Sequence changes in a minibinder against BioD

The target is the ATP-dependent dethiobiotin synthetase BioD from Gammaproteobacteria.

Target sequence: MAGMILLGTEPKVGKTYISILLVQELKRLGCTPGYYKFAATGVRNLEQSEAALVSDACALDQELNEMIPYHYTVSEPVHLAARREQRFIKERVITERYAWNCATHNQMVVEGVGEIVSPLIMENNQVLFQEDLIFKLQLKIFLVIRMSASALSQSVLAVNYLKSISKSPAGIILNAYNDRNYAHRDSLDLIERCTQTPVIATVQKHQRRLSCRADLLSIINAPETGGFDSEA

Starting binder sequence: NSSSKDKKGLDGPAFQLAKERWDALASQLREAREELARAGGDDPEIEARIAALLSQLAELRKYTKKNFKPATDDD

Predicted starting complex, target first:
């Protein structure tokens, strides 16, 4: 019943690969996970999309059009690709297809489109941002950060933005993390302290499984917190 | 163009009932699996209940796929 969305702070942060590892982990934990992404751009067909990669790697029982309701050939941000192809996202299609998946899967992993702030429709008479769907579908946010010199700043800025719209992330996943690198370990500690958000998992380069730092099911199944005091 | 199967949309009471049934069965399955783990992983009554829940979930998934269709982008 719980749904989550992976948001990233930059292109190529590794959201698709993290989605695969997360779906695989949920299967190992006895869940029946499904994959979803609101739109894909720069693909000729769904067989060349993220859905095909996730479906093959995770042996999912979904049809590709159940995973991605909208795809565009143009390699542009979603709102612009939709404008160029003159085929606009209908919110009802996204929400109904998500609801259908929720009736056949007990955990939904949504891969975010674009970055933290991602317009889906930007027309004279209609504006829709990804965050509007995150609220409507009640998705928990997990933030994917690639380890780099800018990881702390990216984490702080992303978390502060999400807090400013009353949608604090439930956790952070660090990609390209090297647990033998002291600077990476220091950055992880700084990120947790500066964002007040737990780093729930790390992934090293070429790693085929999440290195979980927290009970994943407890985080996913926790009630939506609205200013709840988290005391030890 | 017109479907003779008469699949229903998702905004009616029949789909809502199917979704509620699914959520209830999935919750019971999670609880039974936790109960089995507490019992040491070897309890024939709990194992039978898990098998029955999995069978009911499979039947409900078939029913849902057969009888409902989400909105499409076809204009």
């Amino acid at each position: 019943m719980a749904g989550m969305i992976l948001l990233g702070t930059e292109p190529k942060v590794g959201k698709t690969y993290i989605s695969i590892l997360l779906v695989q982990e949920l299967k190992r934990l006895g869940c029946t996970p499904g994959y979803y992404k609101f739109a894909a751009t720069g693909v000729r067909n769904l067989e060349q999309s993220e859905a095909a990669l996730v479906s093959d790697a995770c042996a999912l029982d979904q049809e590709l059009n159940e995973m991605i309701p909208y795809h565009y050939t143009v390699s542009e941000p979603v709102h612009l690709a939709a404008r160029r192809e003159q085929r606009f996202i209908k919110e009802r299609v996204i929400t109904e297809r998500y609801a259908w998946n929720c009736a056949t899967h007990n955990q939904m992993v949504v891969e975010g489109v674009g970055e933290i702030v991602s317009p889906l429709i930007m027309e004279n008479n209609q504006v829709l941002f990804q965050e509007d769907l995150i609220f409507k579908l009640q998705l928990k946010i997990f933030l994917v950060i690639r380890m780099s010199a800018s990881a702390l700043s990216q984490s702080v800025l992303a978390v502060n933005y999400l807090k400013s719209i009353s949608k604090s992330p439930a956790g952070i996943i660090l990609n390209a993390y090297n647990d033998r690198n002291y600077a990476h370990r220091d950055s992880l500690d700084l990120i947790e302290r500066c964002t007040q958000t737990p780093v729930i998992a790390t992934v090293q380069k070429h790693q085929r499984r999440l290195s979980c730092r927290a009970d994943l099911l407890s985080i996913i199944n926790a009630p939506e917190t609205g200013g709840f005091d988290s005391e030890a | 163009n017109s479907s003779s199967k008469d699949k229903k949309g998702l905004d009616g009471p029949a789909f809502q009932l199917a979704k509620e049934r699914w959520d209830a069965l999935a919750s019971q399955l999670r609880e039974a699996r936790e109960e089995l783990a507490r019992a040491g992983g070897d309890d024939p009554e709990i194992e039978a209940r898990i098998a029955a829940l999995l069978s009911q979930l499979a039947e409900l998934r078939k029913y849902t796929k057969k009888n409902f269709k989400p909105a499409t982008d076809d204009d």

All structures and binding effects here are model predictions, and experiments might show something different.

The first variant makes the change D23P in the binder's first helix, where Asp23 grazes target Met1 and Cys102. The prediction is a loss in affinity, so the starting design remains the baseline. No reliable bound pose emerges. Proline lacks the backbone NH that a helix needs for hydrogen bonding, and it probably distorts this stretch.

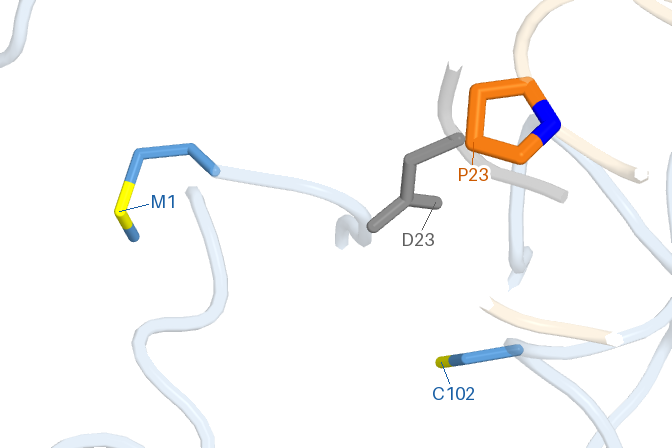
D23P beside target Met1 and Cys102, with the old side chain in gray, the new one in orange and target residues in blue. Throughout, dashed lines are the polar contacts of just the one model drawn; the discussion ignores those that don't recur across predictions.

The next variant combines F15W, K19W, W22I and A71R. On the binder's first helix, Phe15 rests against target Ala99 and Ala103, Lys19 against Ala103, and Trp22 against Ala103, Thr104 and His105. The backbone of binder loop residue Ala71 hydrogen-bonds to target Glu96 and Arg97. The set is modelled as a regression from the baseline and is dropped. The binder cannot be placed with confidence. Two bulky tryptophans may crowd the target helix while isoleucine covers less of it than Trp22, but these effects cannot be separated.

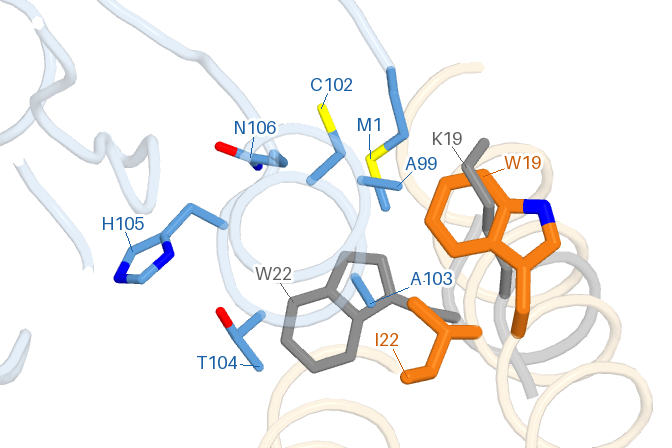
W22I and K19W near target Ala99, Cys102, Ala103, Thr104 and His105.

S3P, L10V, R61K and T64I come together. In the binder's opening loop, Ser3 has no lasting partner and Leu10 lies against target Glu96 and Trp100. On its second helix, Arg61 forms a salt bridge with target Asp61 and a hydrogen bond to the Thr104 backbone, while Thr64 touches target Trp100 and Thr104. Tighter binding is computed, and this variant becomes the baseline. Lys61 keeps the salt bridge without the hydrogen bond, Val10 touches only Glu96, and Ile64 adds target Ala103. Binder Asp23, Ala26 and Arg30 settle against target Met1, Asn106 and Gly30 respectively, although Ala71 loses its bond to Arg97. Isoleucine plausibly suits the nonpolar patch better than a hydroxyl-bearing threonine, but the credit belongs to the group.

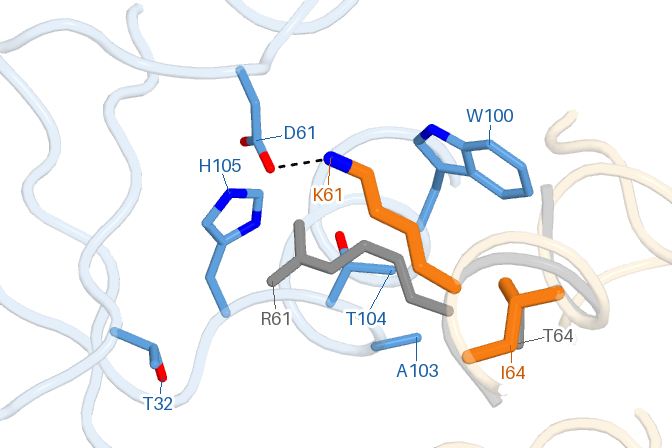
R61K and T64I with target Asp61, Trp100, Ala103 and Thr104.

R33V alters a first-helix arginine that leans on Gly30 in a target loop. In this model, the change appears to leave the binder better at binding, and it is kept. Val33 still meets Gly30. Binder Trp22 now touches and hydrogen-bonds to target Thr32, while binder Pro70 parts from target Arg97. A compact side chain may cover the glycine adequately while letting the helix seat more comfortably.

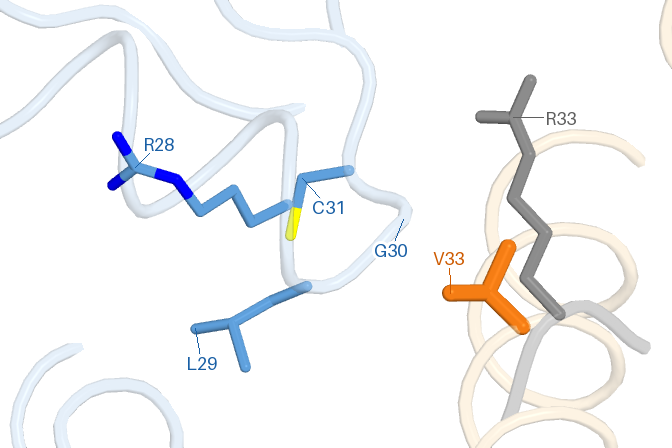
R33V facing target Arg28, Leu29, Gly30 and Cys31.

K19F is paired with A52S. Binder Lys19 lies on target Ala103, whereas Ala52, on the second helix, has no persistent contact. Engineered into the baseline, the pair is predicted to loosen binding greatly and is discarded. No dependable pose is found. Suspicion falls on the interface position, where a rigid ring may fit less readily than a flexible lysine.

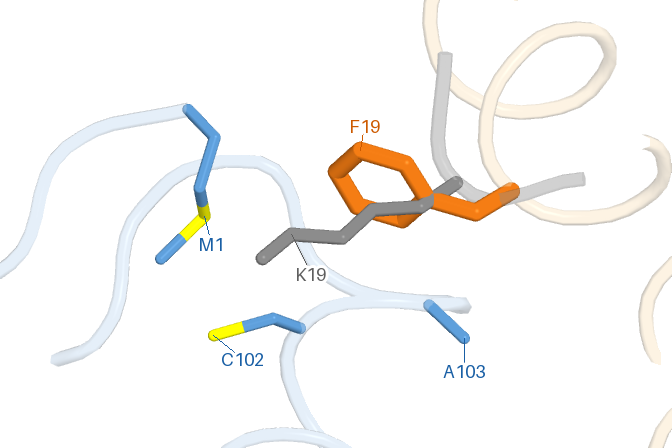
K19F alongside target Met1, Cys102 and Ala103.

S27E replaces a first-helix serine that only brushes target Asn106. With this change, the binder is expected to bind more tightly, and Glu27 joins the baseline. The glutamate also only skims Asn106, so contacts do not explain the gain. Its greater tendency to form helices is one possible reason.

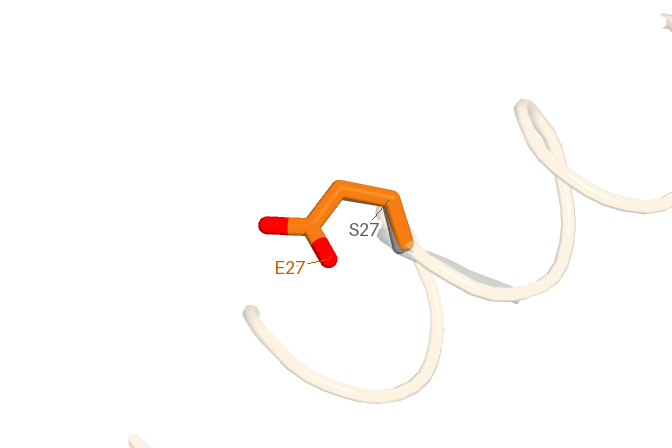
S27E on the binder, with no target residue near enough to be drawn.

Another variant joins D11N with A52S. Binder loop residue Asp11 holds its negative charge close to that of target Glu96, and Ala52 has no regular partner. The pair gives a predicted gain in affinity and is carried forward. Asn11 hydrogen-bonds to Glu96 and binder Val10 reaches target Trp100, though binder Pro70 leaves Glu96. Ser52 stays uninvolved, so the likely benefit is the exchange of repulsion for a neutral hydrogen bond. The presence of A52S here also strengthens the case against K19F in the earlier pair.

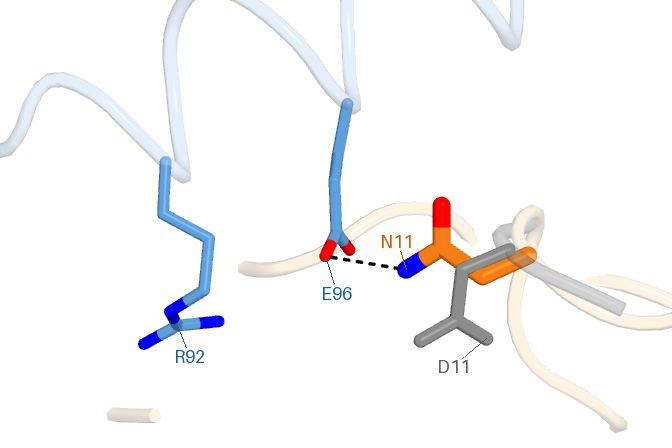
D11N near target Arg92 and Glu96.

K19A, W22Y, D23N and K66D are tried as a set. Binder Lys19 touches target Cys102 and Ala103, and Trp22 hydrogen-bonds to target Thr32 while covering Ala103 through His105. Binder Asp23 meets target Met1, and Lys66 on the second helix has no stable contact. The modelled result falls below the baseline, which stands. Tyr22 and Asn23 bond to the backbones of target Thr104 and Cys102 respectively, but Tyr22 gives up Thr32 and His105, and Ala19 no longer reaches Cys102. The new hydrogen bonds may not repay the surface lost with smaller side chains.

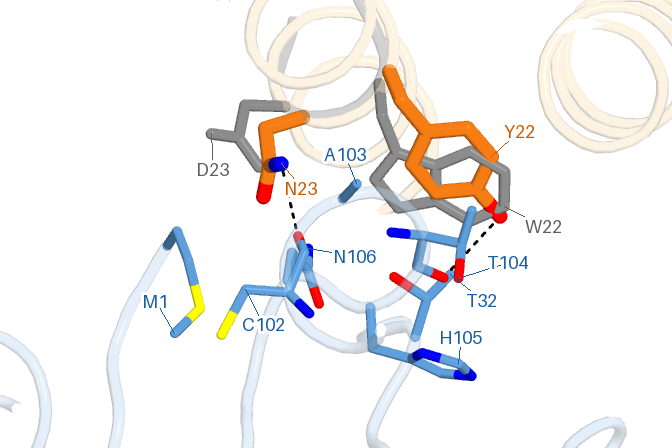
W22Y and D23N among target Met1, Thr32, Cys102, Thr104 and His105.

N11S and L57Q alter the binder asparagine bonded to target Glu96 and a second-helix leucine at the fringe of target Thr32. Much weaker binding is computed, and neither change is kept. Neither new residue holds on to the target. Binder Val10 and Phe15 also lose target Trp100, and Trp22 loses its bond to Thr32. Serine may be too short to reach Glu96, and a polar glutamine may unsettle the packing of the binder's helices.

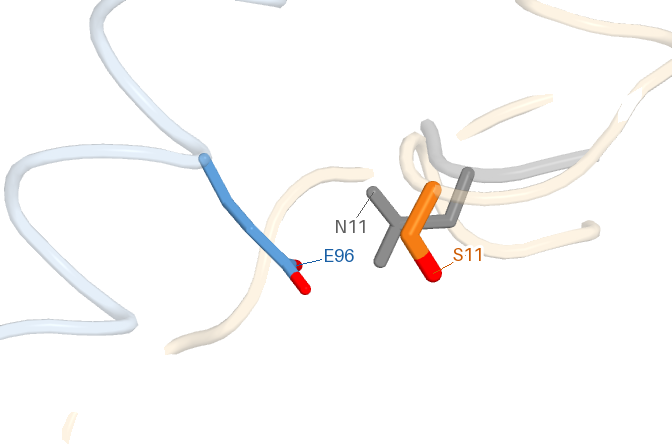
N11S opposite target Glu96.

D23N is next combined with D73L. Binder Asp23 rests on target Met1, while Asp73, in the binder's tail, hydrogen-bonds to target Tyr70 and has a backbone hydrogen bond with target Lys90. In this model, the pair appears to leave the binder worse at binding, so the baseline is unchanged. Asn23 stays on Met1, but Leu73 lies against target Arg97 and Trp100, and binder Ala71 loses its hold on target Glu96. Leucine seems to draw the tail away from a polar site that suits aspartate.

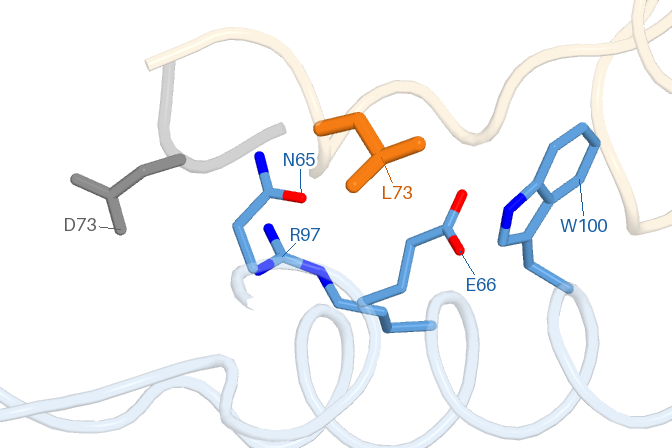
D73L with target Asn65, Glu66, Arg97 and Trp100, the old binder laid onto the new pose.

G12D, D23Q, L54K and D74S form the next variant. Binder Asp23 touches target Met1 and Asp74 grazes target Lys90, while loop residue Gly12 and second-helix Leu54 have no lasting contacts. Built into the baseline, these changes are predicted to tighten binding, and all are retained. Gln23 leaves Met1, hydrogen-bonds to the backbones of target Cys102 and His105, and lies against Asn106. Binder Trp22 also gains Asn106 but loses its bond to Thr32, and binder Phe15 and Ile64 lose target Ala99 and Ala103 respectively. The other new residues make no steady contact. Glutamine, a hydrogen-bond donor with more reach than asparagine, is the likeliest contributor, although it is not tested alone.

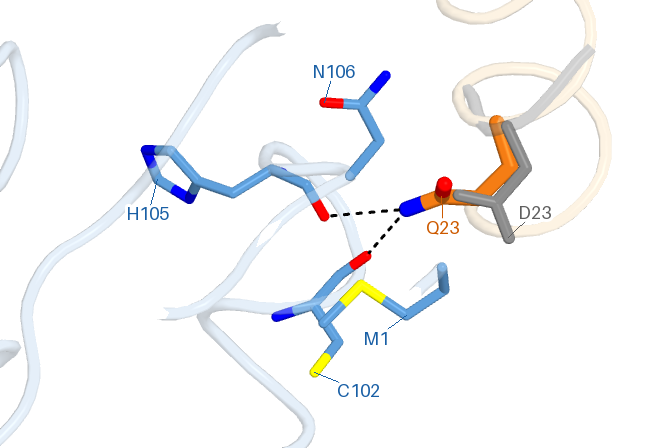
D23Q with target Met1, Cys102, His105 and Asn106.

R38K changes a first-helix arginine that has no regular contact with the target. With lysine in place, the binder is expected to bind about as before, and the baseline keeps Arg38. Lys38 finds no partner either, consistent with a charge-preserving swap outside the interface.

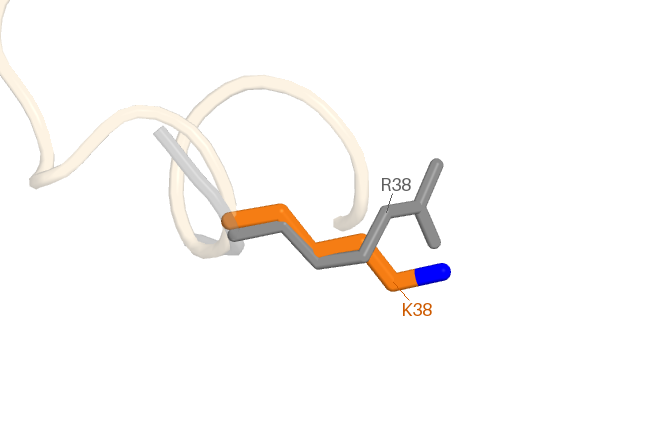
R38K on the binder, with no target residue close enough to show.

I64V, K65R, K69N and P70D span the binder's second helix and the loop after it. Ile64, Lys65 and Pro70 all press on target Trp100, Lys69 brushes it, and Lys65 also pairs with target Glu66. The prediction is a large loss in affinity, and the set is dropped. Yet Val64, Arg65 and Asp70 all touch Trp100, Arg65 keeps the salt bridge and bonds to the target Asp61 backbone, and Asp70 pairs with target Arg97. These contacts do not account for the loss. Removing proline may make the tail costlier to order, and a partly buried aspartate must shed water.

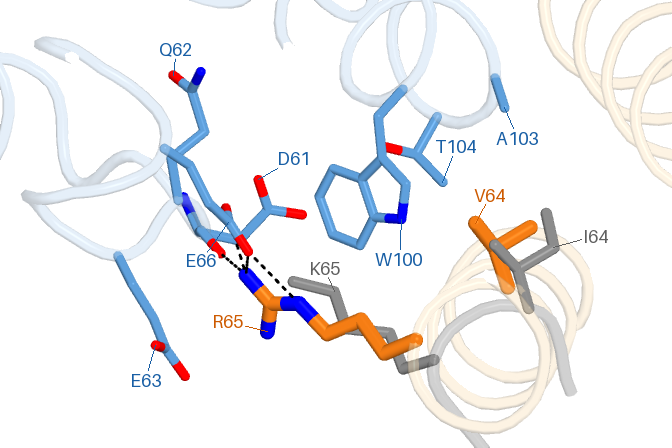
K65R and I64V around target Asp61, Glu66, Trp100 and Thr104.

N11E, A26N, F68K and D73Q each alter a contact. Binder Asn11 bonds to target Glu96, Ala26 sits against target Asn106, loop residue Phe68 lies on target Trp100, and Asp73 engages target Tyr70 and Lys90. The variant is modelled as a steep regression from the baseline and is set aside. With no trustworthy pose, the reasons are conjectural. Glu11 would restore repulsion with Glu96, Asn26 may crowd its site, Lys68 removes an aromatic contact, and Gln73 cannot form a salt bridge with Lys90.

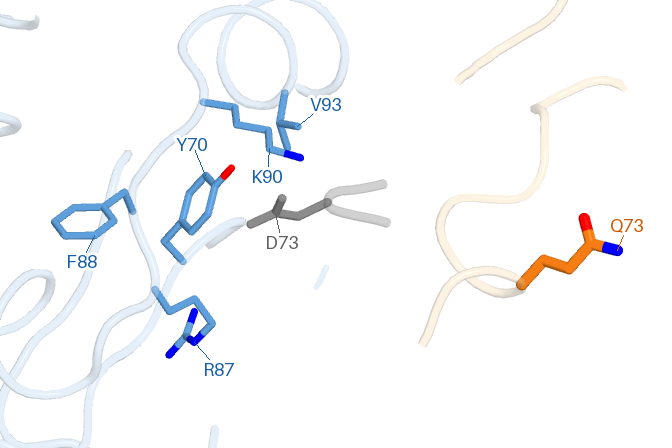
D73Q near target Tyr70, Arg87 and Lys90, the variant laid onto the earlier design's pose.

R30Y, I64L, P70L and T72D are introduced together. Arg30 on the binder's first helix covers target Gly30 and Cys31, Ile64 and Pro70 meet target Trp100, and tail residue Thr72 skims target Arg92, Val93 and Arg97. Far weaker binding is computed, and the baseline stays. Tyr30 touches target Leu217 instead, and Leu64 makes only glancing contact. Leu70 and Asp72 gain contacts, but binder Gln23 loses its bonds to the target backbone and Ala26 leaves Asn106. Added contact in the tail may come at the cost of seating the first helix.

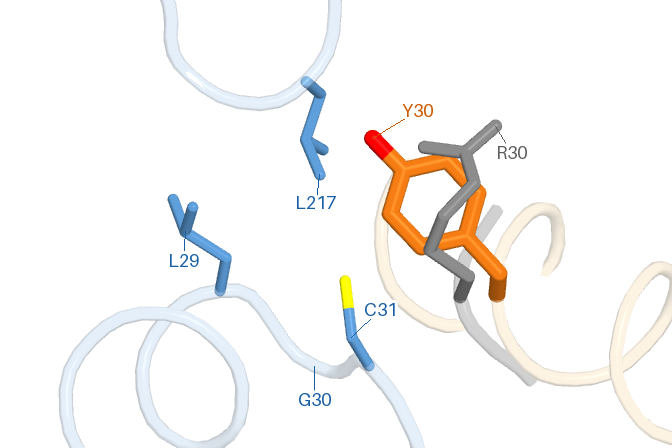
R30Y with target Leu29, Gly30, Cys31 and Leu217.

The best design overall carries S3P, L10V, D11N, G12D, D23Q, S27E, R33V, A52S, L54K, R61K, T64I and D74S. It is predicted to bind far better than the starting design, with a confidently modelled interface.

Final binder sequence: NSPSKDKKGVNDPAFQLAKERWQALAEQLREAVEELARAGGDDPEIEARIASLKSQLAELKKYIKKNFKPATDSD

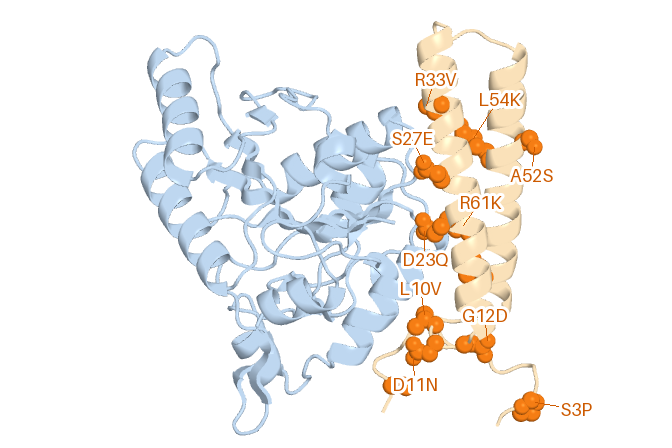
The whole final complex, with the target in pale blue, the binder in pale orange and side chains that differ from the start as orange spheres.

The predictions favor a binder that covers the target helix bearing Trp100, Ala103 and Thr104 with nonpolar surface. Binder Val10, Phe15, Ile64, Lys65, Phe68 and Pro70 surround Trp100, while flexible Lys19 and broad Trp22 cover the end of that helix. For the adjoining target loops, they favor a long hydrogen-bond donor at binder position 23, a small residue at 26, arginine at 30 and compact valine at 33. Around this core, the preferred polar pairs are neutral binder Asn11 with target Glu96, binder Lys61 and Lys65 with target Asp61 and Glu66, and binder Asp73 with target Tyr70 and Lys90. Glutamate at binder position 27 is favored despite making little contact.

The predictions disfavor proline at binder position 23. On the less certain evidence of combined changes, they also disfavor a negative charge or serine at 11, aromatic rings at 19, smaller residues at 22, and the replacement of Pro70 or Asp73. New contacts alone do not ensure tighter predicted binding, especially when established ones are displaced.